# Designing an antibody Fv against a bacterial wHTH domain protein

The target is a bacterial PRTase associated wHTH domain-containing protein.

Target sequence: MKGSEKQVLNIIKELEQTDKESVAFKLGISIEYVAQICSILIKDGYIEEKPSGKFKLTLRGKKFTSSVKAKKPLVSI

Starting Fv, numbered sequentially along each chain: VH: EVQLVQSGAEVKKPGSSVKVSCKASGYTSTNELISWVRQAPGQGLEWMGEINIASGSAYYAQKFQGRVTITADESTSTAYMELSSLRSEDTAVYYCARSKSFTPGLQYWGQGTLVTVSS VL: NFMLTQPHSVSESPGKTVTISCTRSSGSIDGDRLQWYQQRPGSAPTTVIYRYNERPSGVPDRFSGSIDSSSNSASLTISGLKTEDEADYYCQSVDSSLDSWVFGGGTKLTVL

The predicted pose of the binder on its target:
């Protein structure tokens, strides 16, 4: 998994009830780039997109994020 | 390009069920979301629910909870919508649709399936 | 939870500009989840605007969208009207509390 994919996945875990627009705002990058990353995470089975456009971690996503070193609870942009 | 081809028109009696199929052809992703939207004659669009073909995870509009079941067969890239306990007000054109990669909204629509419920 | 209210019908002459409104009844209008669809008679809908002001490939730039937070509404604007624009238009958003899509009631555009 690339560093950008890990960063997005961890933000989705941390923020709960977040979407690609909010992730883009927080990271200061385009919605299209976040959407490309999220498409990869969906394809690889780490997240699902709910009808609201909010993301849900899969069991695989939860296991992956729980196995990485803990990060600061607050992310500043 | 992606095409969505639906099963043919059906005539049903009240109290029965209908199952409409929607086959995605062309290049498709295993993570593709398929929505079901219906339209009664002379009326507006009504969202029924959606499914991810690869995972089989489905979500339903509250109005249809308990009467609609949306399923998928990943091996054939086909989604199904089954509506039970049919009433005359379920007479409508039923569409399947999906978004284009990375954009919200339904950019690809099937041709529609007319379901007529009459005694 | 919320409704999207559109005028039942609008009409305008070829070459002119028309604006179709879409007002959200409760909660703030969400441009990130605001789409417009065009449906010509006898055809499936097509998307003409997503994320309140973005155009899919192939949609002419005479279609544009906007949001007005003070009236809690979105607008679809079609300039340089052509007879082929005669159709029903639907706005659509998402109710996050129900995880459900919400369509507006639709607007019949007549080009006279």
């Amino acid at each position: 998994m690339k560093g950008s994919e890990k960063q997005v996945l961890n933000i989705i875990k941390e923020l709960e009830q977040t979407d690609k627009e909010s992730v883009a705002f927080k990271l200061g990058i385009s919605i299209e780039y976040v959407a490309q990353i999220c498409s990869i995470l969906i394809k690889d089975g780490y997240i699902e997109e709910k009808p609201s456009g909010k993301f849900k971690l899969t069991l695989r996503g939860k296991k992956f994020t729980s196995s990485v070193k803990a990060k600061k609870p607050l992310v500043s942009i | 390009e992606v095409q969505l081809v639906q099963s043919g028109a059906e005539v049903k009696k009240p109290g029965s069920s209908v199952k409409v199929s929607c086959k995605a052809s062309g290049y498709t992703s295993t993570n593709e979301l398929i929505s079901w939207v219906r339209q009664a004659p002379g009326q507006g669009l009504e969202w029924m629910g959606e499914i991810n073909i690869a995972s089989g995870s489905a979500y339903y509009a509250q109005k249809f909870q308990g009467r609609v079941t949306i399923t998928a067969d990943e091996s054939t890239s086909t989604a199904y919508m089954e509506l039970s306990s049919l009433r005359s007000e379920d007479t409508a054109v039923y569409y399947c649709a999906r978004s284009k990669s990375f954009t919200p909204g339904l950019q690809y629509w099937g041709q529609g399936t007319l379901v007529t419920v009459s005694s | 939870n919320f409704m999207l209210t559109q005028p039942h019908s609008v009409s305008e002459s070829p070459g002119k500009t028309v604006t179709i409104s879409c007002t959200r009844s409760s909660g703030s209008i969400d441009g990130d989840r605001l789409q417009w669809y065009q449906q010509r008679p006898g055809s499936a809908p097509t998307t003409v605007i997503y994320r309140y002001n973005e155009r899919p490939s192939g949609v002419p730039d005479r279609f544009s969208g906007s949001i007005d937070s003070s009236s809690n509404s979105a607008s679809l604007t079609i300039s340089g009207l052509k007879t082929e624009d005669e159709a029903d238009y639907y706005c659509q958003s998402v109710d996050s509390s129900l995880d459900s899509w919400v369509f507006g009631g639709g607007t019949k555009l007549t080009v006279l």

All structures and binding effects described here are computer predictions, not laboratory measurements.

## 1. Light D32→H

Light D32, in CDR-L1, rests against target E21. How does a histidine here fare compared with the starting design?

Result: It is predicted to fare better and becomes the baseline. The histidine makes no steady contact, so the gain may come from removing a negative charge beside target E21. Among other shifts, heavy E74 gains a salt bridge to target K43, and heavy F102 moves from target A35 and Q36 to E32.

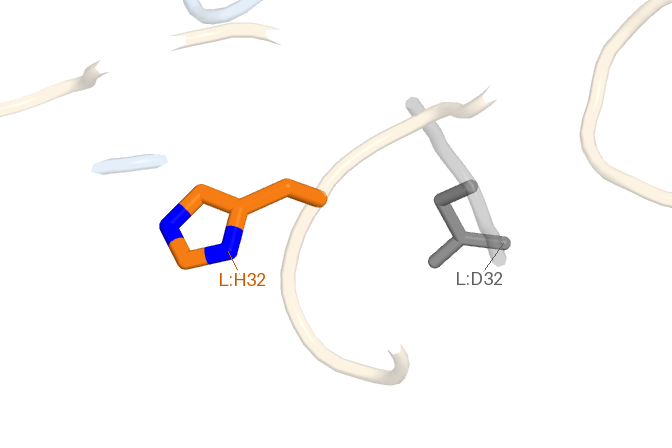
Light D32→H, with the old binder laid onto the new pose: the old side chain is gray, the new one orange, and target residues, blue in these close-ups, are too distant to appear. Throughout, dashed lines are the polar contacts of just the one model drawn; the text counts only contacts that most of the models share.

## 2. Heavy L33→I

Heavy L33, in CDR-H1, only grazes target E49. Is binding lost with isoleucine?

Result: No, predicted binding is about the same, and the baseline stays. Isoleucine grazes the same residue, while heavy F102 picks up target A35. So marginal a contact probably suits either shape.

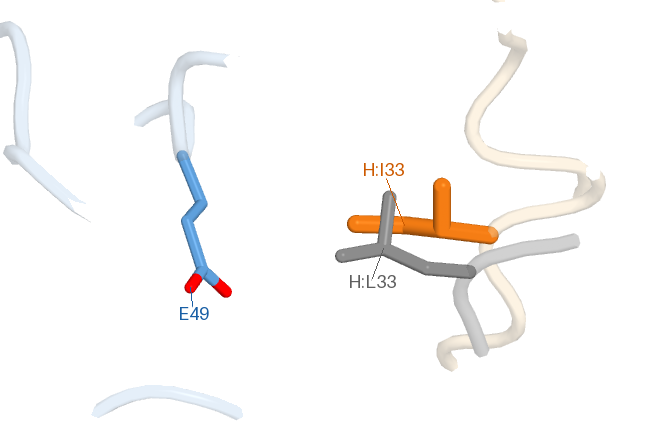
Heavy L33→I beside target E49.

## 3. Heavy G105→K

Heavy G105, in CDR-H3, has no lasting contact with the target. What does lysine do to binding?

Result: It impairs predicted binding and is dropped. Lysine finds no partner either, but its loop's contacts rearrange and light W101 loses its hold on target P51. Glycine may allow a loop shape that a long side chain disturbs.

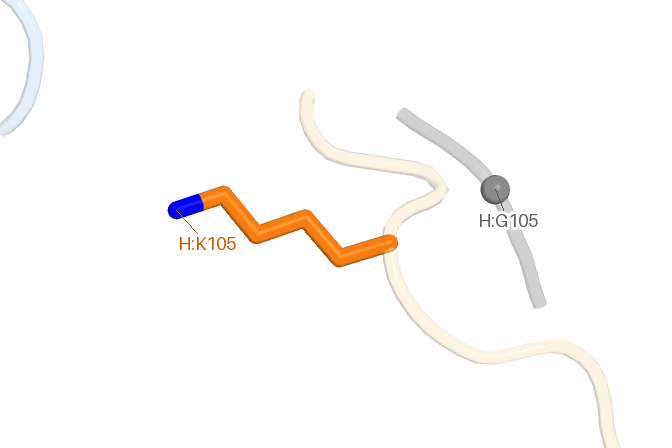
Heavy G105→K, with no target residue near enough to draw.

## 4. Light R51→N

Light R51, in CDR-L2, lies against target E21 and forms a salt bridge with it. How does the asparagine candidate compare with the baseline?

Result: It fares worse in the prediction, so arginine stays. Short, neutral asparagine makes no steady contact. Losing the charge pair probably outweighs a new salt bridge between light D99 and target K50.

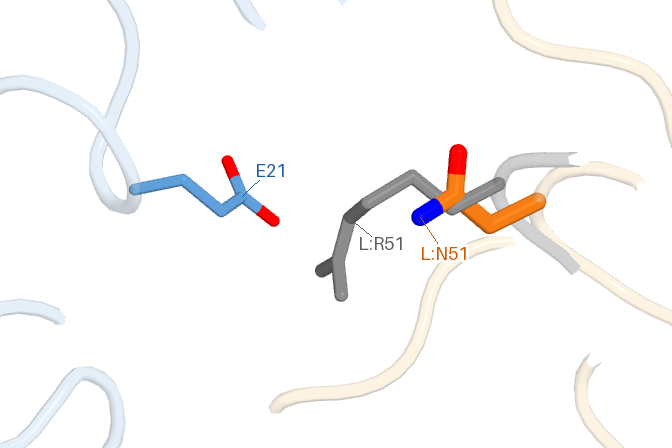
Light R51→N with target E21.

## 5. Heavy T30→D

Heavy T30, in CDR-H1, touches target Q36, and its backbone hydrogen-bonds to target S39. Is binding lost with aspartate?

Result: Yes, predicted binding declines sharply, and the mutation is discarded. The binder cannot be placed reliably, so its new contacts are unknown. A charged side chain may be a poor substitute for threonine's packing.

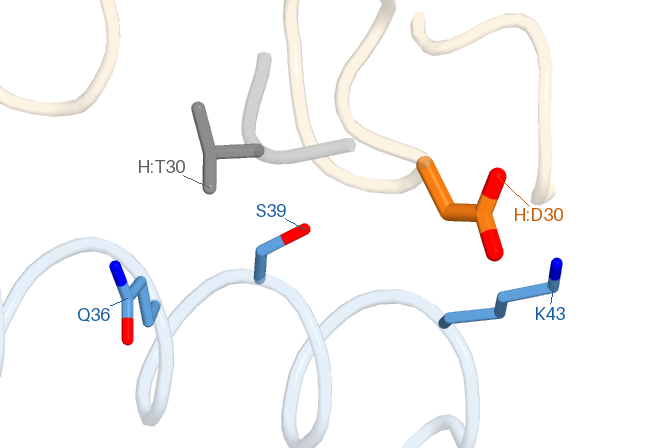
Heavy T30→D laid onto the earlier pose, with target Q36, S39 and K43.

## 6. Heavy N31→L / heavy Y59→E / light D99→E

Heavy N31 brushes target S39. Heavy Y59 hydrogen-bonds to target E48 and lies against target K50 and P51, the proline that light D99 also touches. What do these mutations together do to binding?

Result: They severely impair predicted binding and are not kept. No trustworthy pose emerges. Replacing an aromatic ring with an acid beside target E48 is a plausible cause, but no single mutation can be blamed.

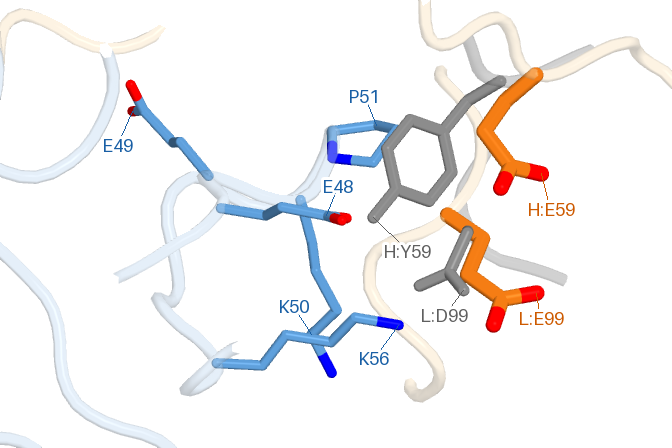
Heavy Y59→E / light D99→E laid onto the earlier pose, near target E48, K50 and P51.

## 7. Heavy T30→N / heavy Y59→R / light D99→S

Heavy T30 meets target Q36 and S39, heavy Y59 spans target E48, K50 and P51, and light D99 touches target P51. How does this candidate fare against the baseline?

Result: It is predicted to fare far worse, with no dependable pose, and is set aside. Arginine could in principle pair with target E48, but it lacks tyrosine's ring for packing against proline. The other mutations may be just as responsible.

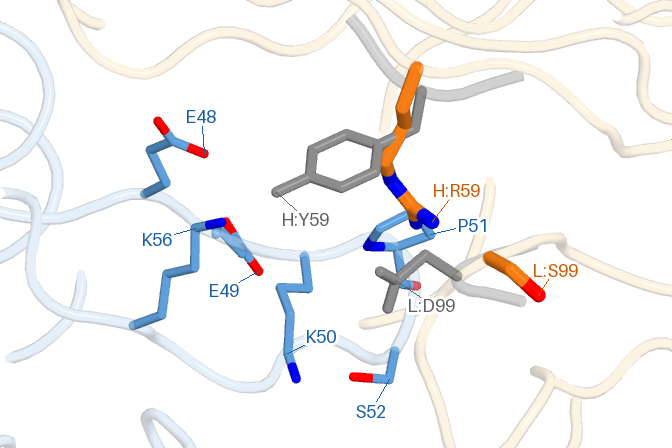
Heavy Y59→R / light D99→S laid onto the earlier pose, near target E48, K50 and P51.

## 8. Light S96→D

Light S96, in CDR-L3, makes only glancing contact with target S52. Is binding lost with aspartate?

Result: No, predicted binding improves, and this becomes the baseline. Aspartate forms salt bridges with target K50 and K54 and a hydrogen bond with target S52. Light R33 also trades its salt bridge to target E21 for a hydrogen bond to the target S52 backbone. Matching an acid to neighboring lysines likely explains the gain.

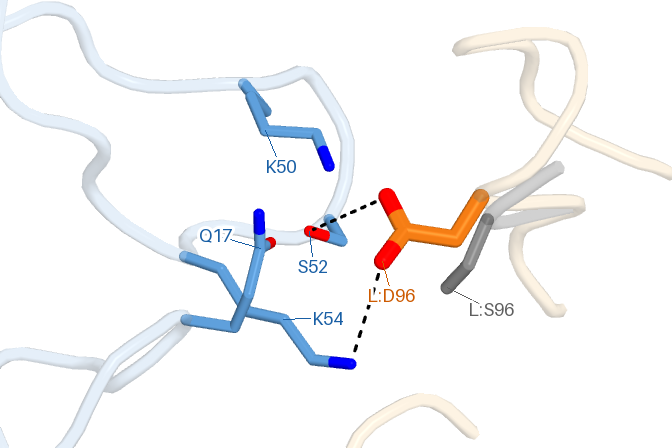
Light S96→D with target Q17, K50, S52 and K54.

## 9. Heavy F102→L

Heavy F102, in CDR-H3, sits against E32 and A35 on a target helix. What does leucine do to binding?

Result: It impairs modelled binding, so the baseline stands. Leucine touches target K20, A35, C38, S39, I42, E49 and F55. However, light R51 loses its salt bridge to target E21, light V94 its packing against target P51, and light D96 its hydrogen bond to target S52. In this setting, seating the leucine seems to cost the light chain more than it returns.

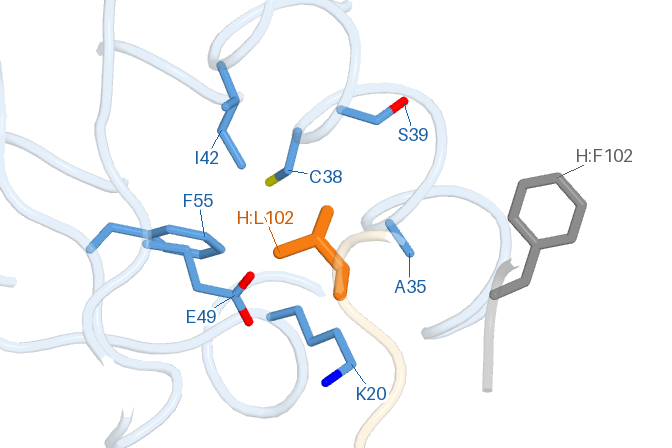
Heavy F102→L, with the old binder laid onto the new pose, among target K20, A35, C38, I42 and F55.

## 10. Heavy A58→T

Heavy A58, in CDR-H2, makes no stable target contact. How does threonine fare compared with the baseline?

Result: It is predicted to fare far worse and is rejected. Threonine makes no stable contact either, so the contacts do not explain the drop.

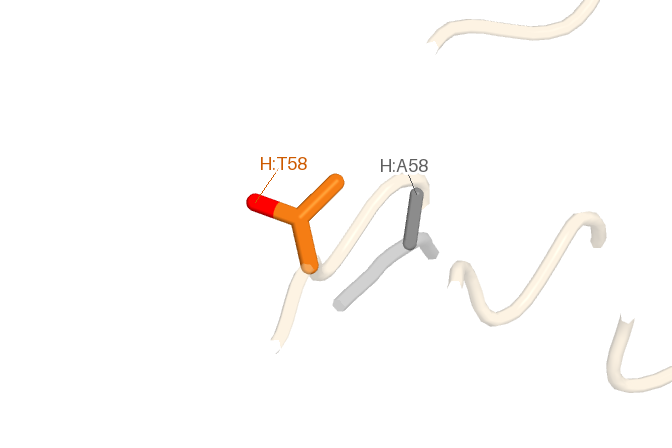
Heavy A58→T, with no target residue near enough to draw.

## 11. Light R33→Q

Light R33, in CDR-L1, forms a salt bridge with target D19 and hydrogen-bonds to the target S52 backbone. It also lies against the like-charged target K54. Is binding lost with glutamine?

Result: Yes, computed binding falls steeply, no reliable pose remains, and arginine is retained. Its reach and its pairing with target D19 probably matter more than any repulsion from the lysine.

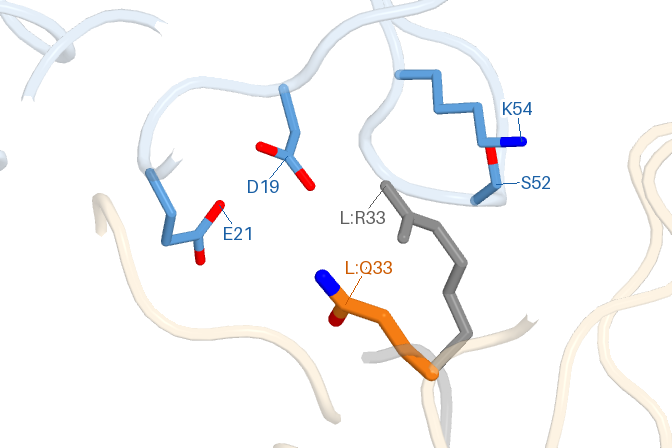
Light R33→Q laid onto the earlier pose, with target D19, E21, S52 and K54.

## 12. Heavy S57→T

Heavy S57, in CDR-H2, hydrogen-bonds to target E48. What does threonine do to binding?

Result: It enhances predicted binding and joins the baseline. Packing against target E48 replaces the hydrogen bond. The added methyl group may give a snugger fit, worth more than a bond that water could also supply.

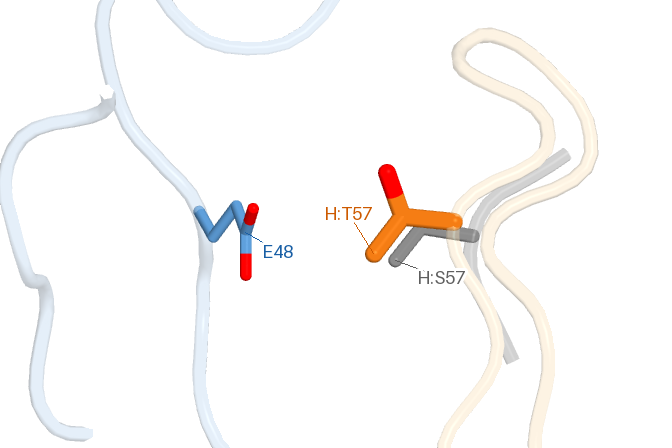
Heavy S57→T beside target E48.

## 13. Heavy L33→I / heavy F102→L / light H32→N

Heavy L33 skims target E49, and heavy F102 rests on target E32 and A35. In the current baseline, light H32 hydrogen-bonds to target D19 and touches target E21. How does this combination fare?

Result: It is predicted to fare better, and all three mutations enter the baseline. Heavy I33 still skims target E49, light N32 has no steady contact, and heavy L102 settles against target K20, I31 and E32.

Alone, on earlier baselines, the isoleucine made little difference and the leucine did worse. Leucine sits differently here, which suggests that its surroundings matter, but the gain cannot be assigned to any one mutation.

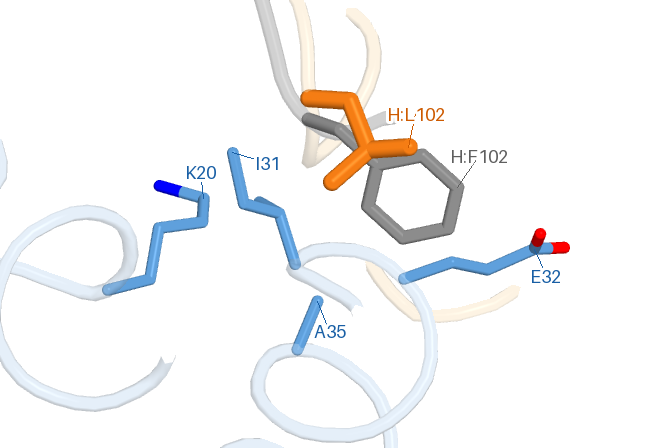
Heavy F102→L with target K20, I31, E32 and A35.

## 14. Light V94→H

Light V94, in CDR-L3, nestles against target P51 and S52. Is binding lost with histidine?

Result: Yes, predicted binding declines greatly, and valine stays. Histidine touches only target S52, and the binder shifts, parting heavy T57 from target E48 and heavy E74 from target K43. The larger, more polar ring probably fits poorly beside the proline.

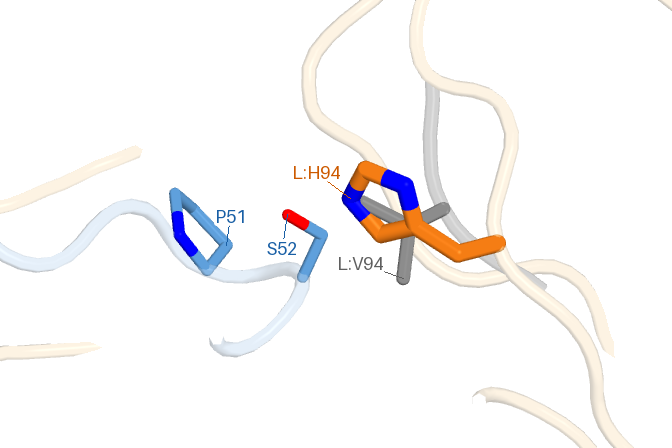
Light V94→H with target P51 and S52.

## 15. Light R33→S / light D96→Q / light D99→H

The old residues all form salt bridges: light R33 with target D19, light D96 with target K50 and K54, and light D99 with target K50. What does replacing them together do to binding?

Result: It badly impairs predicted binding, leaving no credible pose, and the baseline is unchanged. Loss of complementary charges is the likely cause, although each mutation's share is unknown.

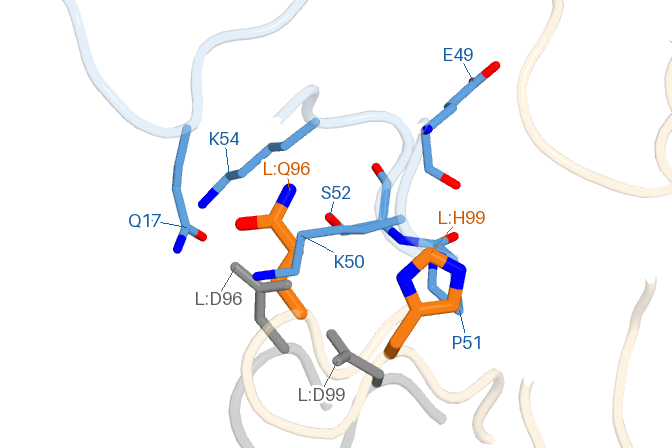
Light D96→Q / light D99→H laid onto the earlier pose, near target K50, P51, S52 and K54.

## 16. Heavy Y59→M / light V94→Q / light D99→Y

Each old residue touches target P51. Heavy Y59 also engages target E48 and K50, light V94 meets target S52, and light D99 pairs with target K50. How does this candidate compare with the baseline?

Result: It is predicted to fare far worse and is not adopted. The binder cannot be positioned with confidence. Together, the mutations probably disrupt the cradle around the proline and the polar contacts beside it.

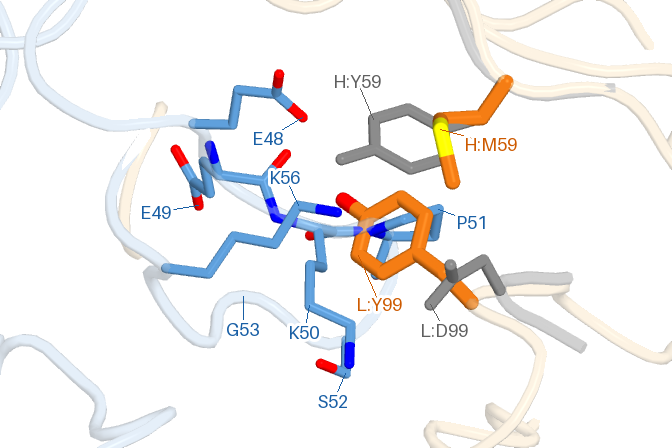
Heavy Y59→M / light D99→Y laid onto the earlier pose, near target E48, K50, P51 and S52.

## What does this target want from a binder?

The best design is candidate 13, which has a confidently modelled interface and is predicted to bind far better than the start. It carries heavy L33→I / S57→T / F102→L and light D32→N / S96→D.

Final sequence: VH: EVQLVQSGAEVKKPGSSVKVSCKASGYTSTNEIISWVRQAPGQGLEWMGEINIASGTAYYAQKFQGRVTITADESTSTAYMELSSLRSEDTAVYYCARSKSLTPGLQYWGQGTLVTVSS VL: NFMLTQPHSVSESPGKTVTISCTRSSGSIDGNRLQWYQQRPGSAPTTVIYRYNERPSGVPDRFSGSIDSSSNSASLTISGLKTEDEADYYCQSVDDSLDSWVFGGGTKLTVL

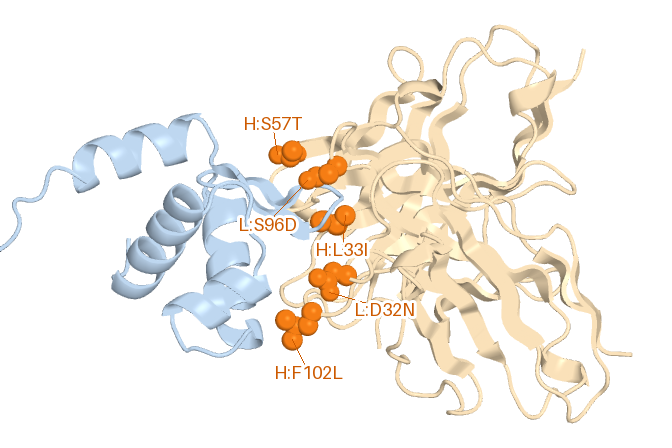
The final complex, with the target pale blue, the binder pale orange and side chains that differ from the start as orange spheres.

The predictions favor a close fit around target P51, supplied by heavy W47, E50 and Y59 and light V94, D99 and W101. Compact valine suits light 94. Tyrosine at heavy 59 and aspartate at light 99 look worth keeping, though they are changed only in combinations.

Around this core, the predictions favor matched charges: arginines at light 33 and 51 for target D19 and E21, aspartate at light 96 for target K50 and K54, and glutamate at heavy 74 for target K43. They also prefer a neutral residue at light 32 and threonine at heavy 57. Heavy 102 offers a hydrophobic side chain near target E32, with the choice of leucine or phenylalanine apparently depending on context.

The predictions disfavor neutralizing those arginines, crowding the proline, or placing aspartate at heavy 30. Enlarging heavy A58 or G105 also looks risky, even though neither steadily touches the target.